Biochemist: The target is 50S ribosomal protein L22 from Katanobacteria: MNNEVVIKSKYMNAKVSMSKAIDIARFVRGMRVADALNFLHYNKRKASDIIFETLKSAIANASHNYKVESKDLFVQDVLLGPGHTRKWRRFAAKGRTNQLLRRTSNVTVILGVSSPKLEKKEATNE

The starting design is an 81-residue minibinder: NSDEVDEAAVERVYKRIIKKLNEDDFDGAISMLMKFSDRYSYSNMVELYKKVKKEAEQNPDDVLLKNLLLAIKKLIEEKQQ

Predicted complex (target, then binder):
């Protein structure tokens, strides 16, 4: 049986800009999950909170679905894409409504397993 | 051209980064680090890493220093590409 192990989690339509999230994703990519959690915890940016929650979900998926402990996990990738554009209304004087646009981002955290004896990972899939 | 260490610049940014950490401003420390990395060579980043590592060894429970070391290491790895 050649089932591929995909350990990931996604946060849809997060209220963060992609530009602020890219720098955090850059630093976290490649870290062991324990280090990444600590890094994200102490970074005060909104994007850090979103990536933190997404990472926690991915770790839980790994433990629940594959019985892989967090000590054997690392952040293989953090992917960012445009999410849904939200409409935000602000009530102006005399009952008028002004429409504002709020951009969102989709955040995907992909975990790799760093144990020396493992099944094939999706990163080598061509 | 020189890949020489500007020791004065490394010392200045190190002190500023440590000050940001003491102010509980990790995001500010990272911003300073990124600006320094954009302007200075690999050798300067390695020297900065050594200074922060010595501080972290004296404060082994300081998570902010550990996280800073991880960030510096990532930036150094990027310069080698």
């Amino acid at each position: 049986m050649n089932n591929e192990v995909v350990i990931k989690s996604k946060y849809m339509n997060a209220k963060v800009s992609m530009s602020k999230a890219i720098d955090i994703a850059r630093f976290v990519r490649g870290m062991r999950v324990a280090d990444a959690l600590n890094f994200l915890h102490y970074n005060k940016r909104k994007a850090s909170d979103i990536i933190f929650e997404t990472l926690k979900s991915a770790i839980a998926n790994a433990s629940h679905n594959y019985k892989v402990e967090s000590k054997d996990l690392f952040v293989q990738d953090v992917l960012l894409g445009p999410g849904h554009t939200r409409k935000w209304r602000r009530f102006a004087a005399k009952g008028r409504t002004n429409q504002l646009l709020r951009r969102t981002s989709n955040v995907t955290v992909i975990l790799g397993v760093s144990s020396p004896k493992l099944e094939k990972k999706e990163a080598t899939n061509e | 051209n020189s890949d020489e260490v500007d020791e004065a610049a490394v010392e200045r940014v190190y002190k500023r980064i440590i000050k940001k950490l003491n102010e509980d401003d990790f995001d500010g420390a990272i911003s300073m680090l990124m600006k320094f990395s954009d302007r200075y060579s690999y050798s300067n980043m390695v020297e900065l890493y050594k200074k922060v590592k010595k501080e972290a060894e004296q404060n082994p429970d300081d998570v902010l220093l550990k996280n800073l070391l991880l960030a510096i290491k990532k930036l150094i790895e990027e310069k080698q590409q």

Where do they meet?

Structural biologist: The structures and binding effects here all come from computation, not measurement. Binder helices 2 and 4 cover the target's helical residues Phe27, Phe39 and Tyr42. Around these aromatics, the target presents Asp23, Arg26, Asp35 and Asn38 on helices, and Arg29, Met31, Asn43, Lys44 and Arg45 on loops.

Biochemist: Would Asp24Thr with Met34Asp be a step backward for this binder?

Structural biologist: Yes, predicted binding worsens. The binder's loop residue Asp24 only grazes target Lys44, while Met34, on helix 2, rests against target Asp23 and Phe27. The variant has no reliable pose. A carboxylate beside an acid and an aromatic ring is plausibly unfavorable, but the two edits aren't separated.

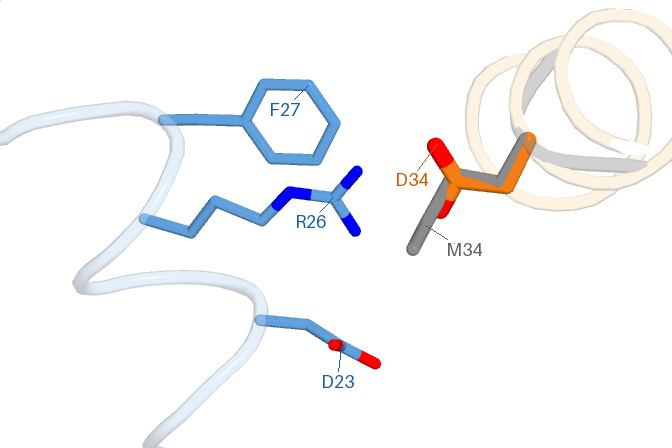
Met34Asp overlaid on the earlier pose, with the old side chain gray, the new one orange, and target Asp23, Arg26 and Phe27 blue. The close-ups each come from a single predicted structure, whose polar contacts are dashed; the discussion ignores those that don't recur across predictions.

Biochemist: Can the variant with Val63Glu and Asn67Leu out-bind the starting design?

Structural biologist: Yes, by a wide predicted margin, and it becomes the current lead. On helix 4, Asn67 touches target Asn38 and Phe39 and hydrogen-bonds to the Asn38 backbone. Leucine gives up that bond, keeps both neighbors and reaches target Tyr42. Position 63 trades its Tyr42 contact for a hydrogen bond to Asn38, though its new charge lies near target Asp35. Better nonpolar packing may explain the gain, but the credit belongs to the pair.

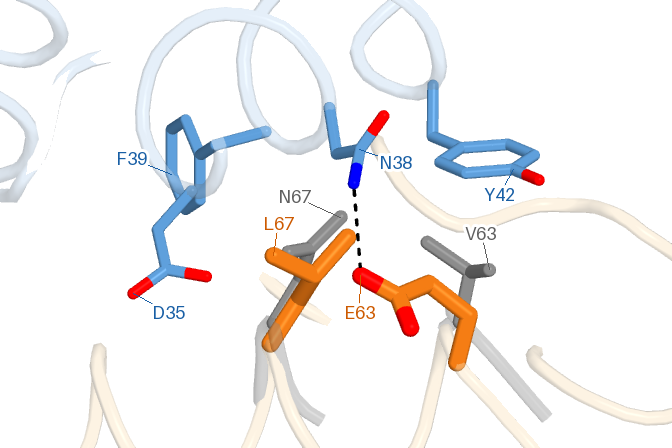
Asn67Leu and Val63Glu with target Asp35, Asn38, Phe39 and Tyr42.

Biochemist: Does Leu67His lose or gain affinity relative to the current lead?

Structural biologist: It loses a great deal of predicted affinity. Leucine nestles against target Asn38, Phe39 and Tyr42, whereas with histidine the binder cannot be placed with confidence. A polar ring probably suits this aromatic patch poorly.

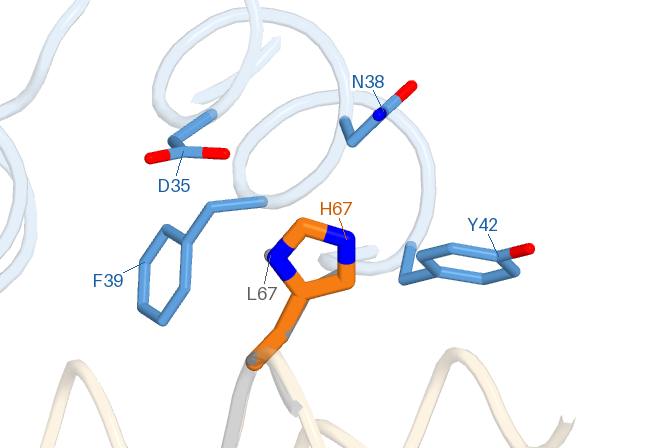
Leu67His with target Asp35, Asn38, Phe39 and Tyr42.

Biochemist: Is Glu63Lys predicted to improve on the current lead?

Structural biologist: No, they are roughly equal, so Glu63 stays. Lysine removes the like-charge pairing with target Asp35, but loses the hydrogen bond to target Asn38 and only brushes Tyr42. Those effects may cancel, or both may be minor.

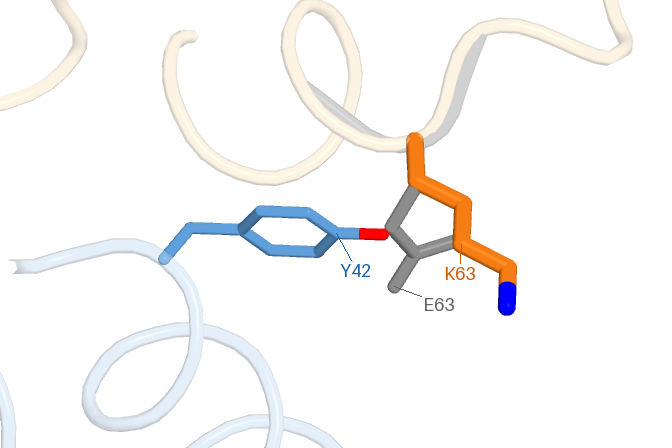
Glu63Lys near target Tyr42, with the old binder overlaid on the new pose.

Biochemist: Would Ile30Val with Lys74Tyr set the binder back?

Structural biologist: Yes, modelled binding worsens sharply. Ile30, on helix 2, touches target Phe27 and Phe39. Lys74, on helix 4, lies along Phe27 and hydrogen-bonds to the backbone of target Arg29. No dependable pose emerges after the edits. Valine may leave a gap, or tyrosine may crowd the site.

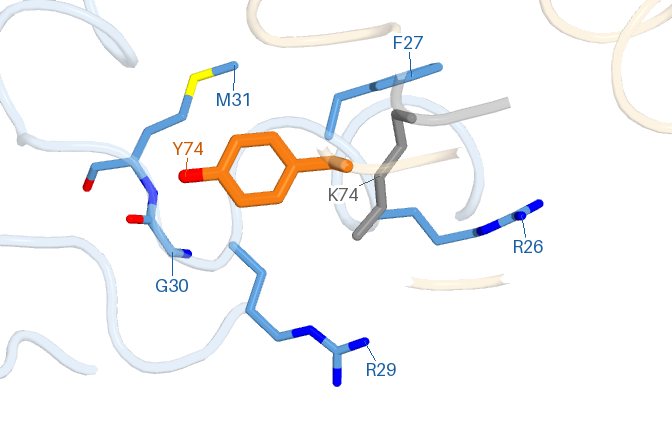
Lys74Tyr with target Arg26, Phe27, Arg29, Gly30 and Met31.

Biochemist: Can Asp27Glu out-bind the current lead?

Structural biologist: No, the prediction is a tie. Either acid at this helix 2 position forms a salt bridge with target Arg45. Glutamate loses contact with target Asn43, and binder Ser31 loses its hydrogen bond to Arg45, while helix 4 picks up contacts with target Asp35 and Arg26. The exchange appears neutral, and it isn't kept.

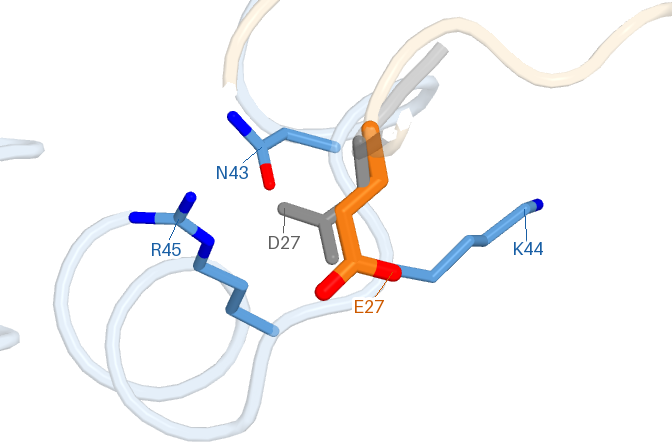
Asp27Glu with target Asn43, Lys44 and Arg45.

Biochemist: Does affinity rise or fall with Phe26Val and Ala71Leu?

Structural biologist: Predicted affinity falls steeply. Binder Phe26, on helix 2, spans target Phe39, Tyr42 and Asn43, but valine reaches only Tyr42. On helix 4, Leu71 adds target Phe39 to alanine's contact with Phe27. Binder Asp27 also loses target Asn43, and Glu63 its bond to Asn38. Removing the ring may be costly, though the larger leucine could also disturb the fit.

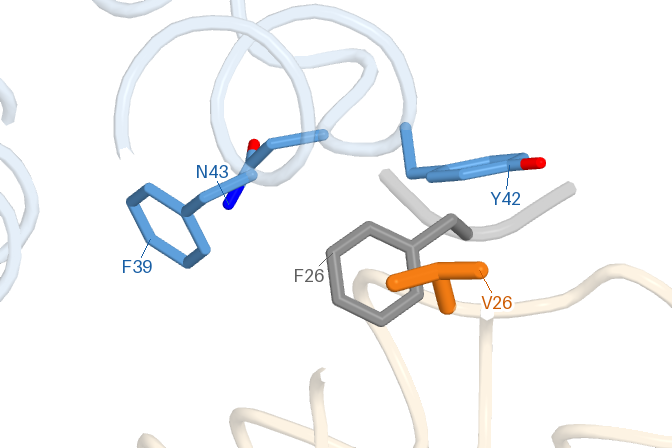
Phe26Val with target Phe39, Tyr42 and Asn43.

Biochemist: Is Leu67Gln expected to be an improvement?

Structural biologist: No, a large step backward. Leucine's packing against target Asn38, Phe39 and Tyr42 gives way to an uncertain pose. Together with histidine, this suggests that the spot prefers a nonpolar side chain.

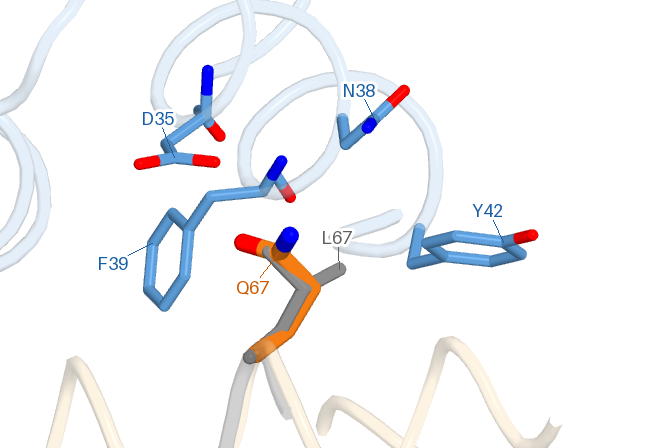
Leu67Gln with target Asp35, Asn38, Phe39 and Tyr42.

Biochemist: Would Phe26Lys be a step backward?

Structural biologist: Yes, computed binding is far worse. With the ring gone from target Phe39, Tyr42 and Asn43, the binder has no convincing placement. This edit isolates position 26, where a flexible, charged chain seems a poor substitute for a flat hydrophobic face.

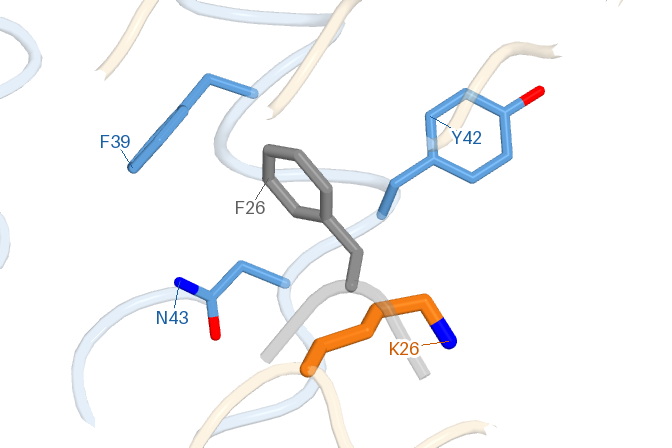
Phe26Lys with target Phe39, Tyr42 and Asn43.

Biochemist: Can Ser31Gln bind more tightly than the current lead?

Structural biologist: No, it ties in the predictions, so serine stays. On helix 2, Ser31 hydrogen-bonds to target Arg45, which glutamine hardly reaches. That bond apparently contributes little.

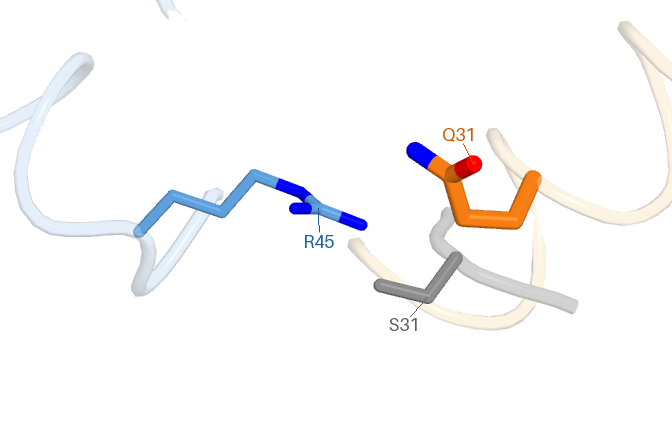
Ser31Gln with target Arg45.

Biochemist: Does Asp27Ser lose or gain affinity?

Structural biologist: It gains predicted affinity and becomes the current lead, carrying Glu63 and Leu67 along. Serine keeps the contact with target Asn43 but gives up aspartate's packing and salt bridge with Arg45. The contacts alone don't explain the gain. Perhaps stripping water from the charged pair costs more than the bridge returns.

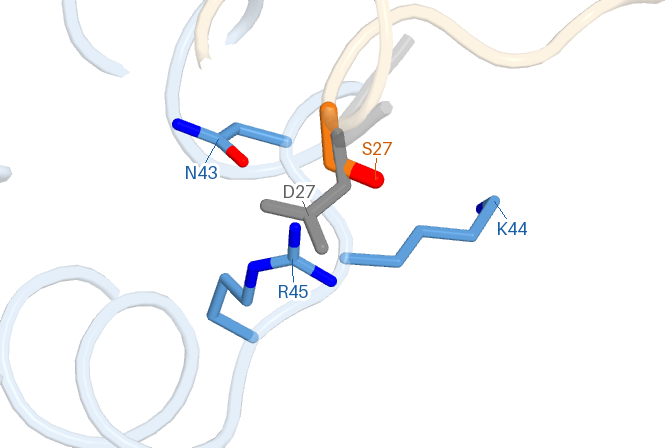
Asp27Ser with target Asn43, Lys44 and Arg45.

Biochemist: Is Phe26Trp with Met34Tyr predicted to improve on that lead?

Structural biologist: No, it is a major step backward. Binder Phe26 fits against target Phe39, Tyr42 and Asn43, and Met34 against target Asp23 and Phe27. With both enlarged, there is no trustworthy pose. Crowding is plausible at either position.

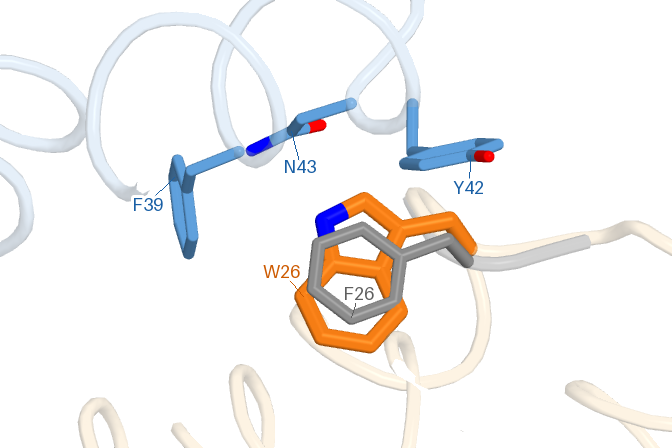
Phe26Trp overlaid on the earlier pose, with target Phe39, Tyr42 and Asn43.

Biochemist: Would Leu64Gln with Lys79Ala be a setback?

Structural biologist: No, predicted binding more or less stands still, and neither helix 4 edit is kept. Glutamine lies against target Tyr42 as leucine does, and position 79 makes no lasting target contact with either side chain.

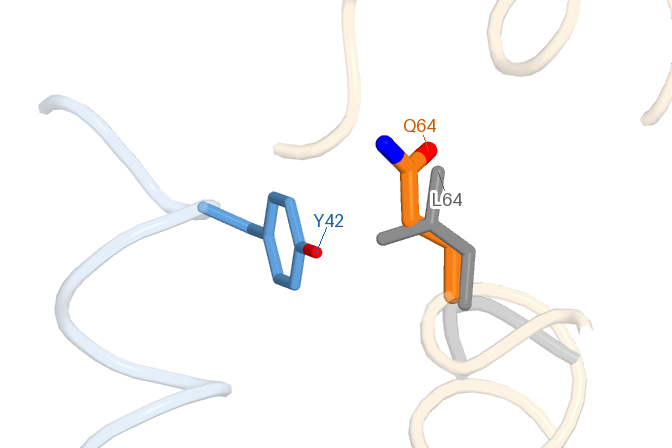
Leu64Gln with target Tyr42.

Biochemist: Can Leu70Arg out-bind the current lead?

Structural biologist: No, it is predicted to fall far short. Leu70, on helix 4, sits against target Met31 and Asp35. Arginine stays against Asp35 and adds a salt bridge to it, but loses Met31. The hydrophobic contact seems worth more than the charge pair.

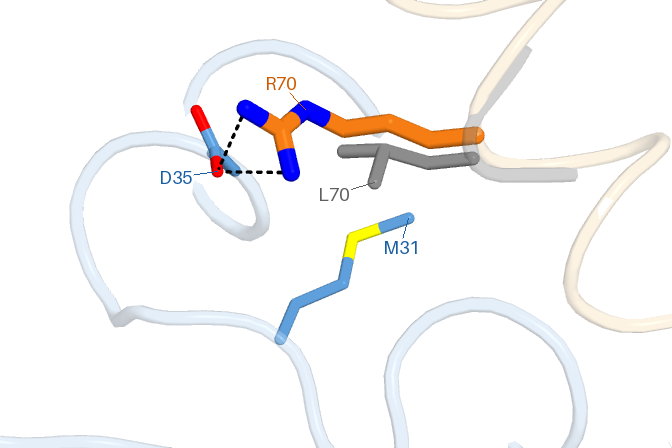
Leu70Arg with target Met31 and Asp35.

Biochemist: Does Ser27Asn raise or lower affinity?

Structural biologist: It lowers predicted affinity. Asparagine retains serine's contact with target Asn43 and adds packing and a hydrogen bond with Arg45. Aspartate and glutamate also engage that arginine without an advantage, so a small side chain may matter more here than extra contacts.

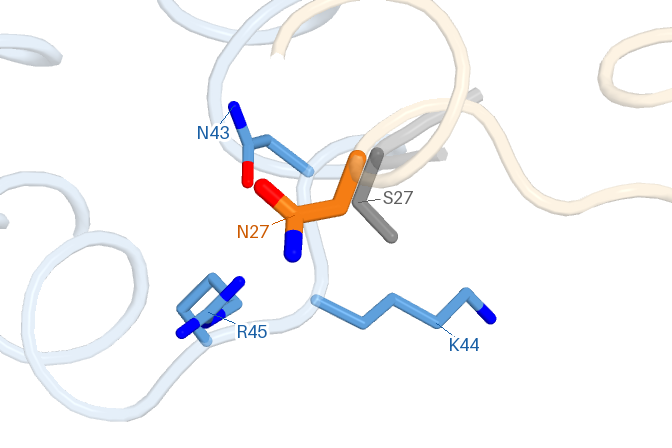
Ser27Asn with target Asn43, Lys44 and Arg45.

Biochemist: Is Ser31Trp with Leu67Phe expected to beat the current lead?

Structural biologist: No, it comes out far behind. In this lead, Ser31 only skims target Arg45, and tryptophan finds no consistent partner. Phe67 keeps leucine's neighbors and adds target Asp35, while binder Glu63 switches its hydrogen bond from target Asn38 to Tyr42. The ring may shift the fit, but the contacts don't settle which edit is responsible.

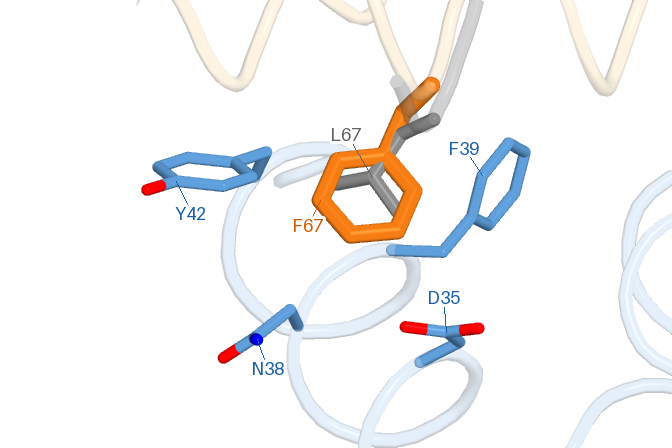
Leu67Phe with target Asp35, Asn38, Phe39 and Tyr42.

Biochemist: Would Leu64Gln alone be a step backward?

Structural biologist: No, modelled binding is about the same, and leucine stays. Both side chains touch target Tyr42, as in the paired variant, so this contact appears to tolerate a polar residue.

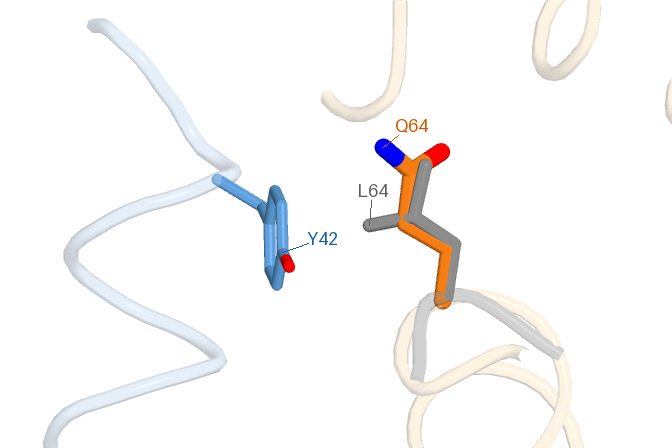
Leu64Gln near target Tyr42, with the old binder overlaid on the new pose.

Biochemist: Can Leu75Ser out-bind the current lead?

Structural biologist: No, its predicted binding is much weaker. Leu75, on helix 4, presses against target Phe27, which serine scarcely touches. The short polar side chain probably leaves part of that ring uncovered.

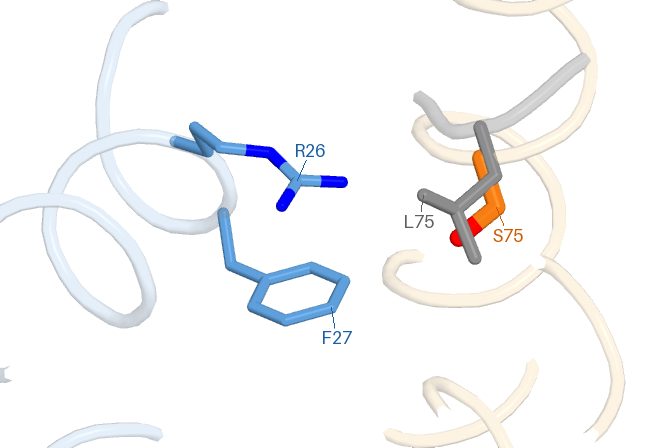
Leu75Ser with target Arg26 and Phe27.

Biochemist: Which design is best overall?

Structural biologist: The one carrying Asp27Ser, Val63Glu and Asn67Leu. It has a confidently modelled interface and is predicted to bind far better than the start: NSDEVDEAAVERVYKRIIKKLNEDDFSGAISMLMKFSDRYSYSNMVELYKKVKKEAEQNPDDELLKLLLLAIKKLIEEKQQ

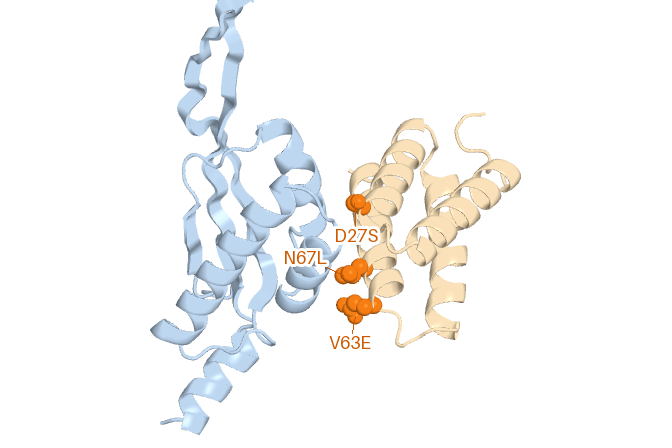
The final complex, with the target pale blue, the binder pale orange, and side chains that differ from the start as orange spheres.

Biochemist: What does this target want from a binder?

Structural biologist: The predictions favor well-fitted hydrophobic cover for target Phe27, Met31, Phe39 and Tyr42. Single edits support binder Phe26, Leu67, Leu70 and Leu75 most clearly, since the polar or charged replacements tried there all fare far worse. Binder Ile30, Met34, Ala71 and Lys74 also surround target Phe27, but their evidence comes only from paired edits, as does the warning against larger aromatics at 26, 34, 67 and 74.

At the rim, the predictions favor a small serine at binder position 27, and tolerate glutamine at 31 or 64 and either charge at 63. The salt bridges from binder Lys66 to target Asp35 and from binder Glu78 to target Arg26 remain untested. Above all, the predictions favor preserving the nonpolar core, and avoiding edits that trade its packing for a salt bridge or add bulk at 27 to reach target Arg45.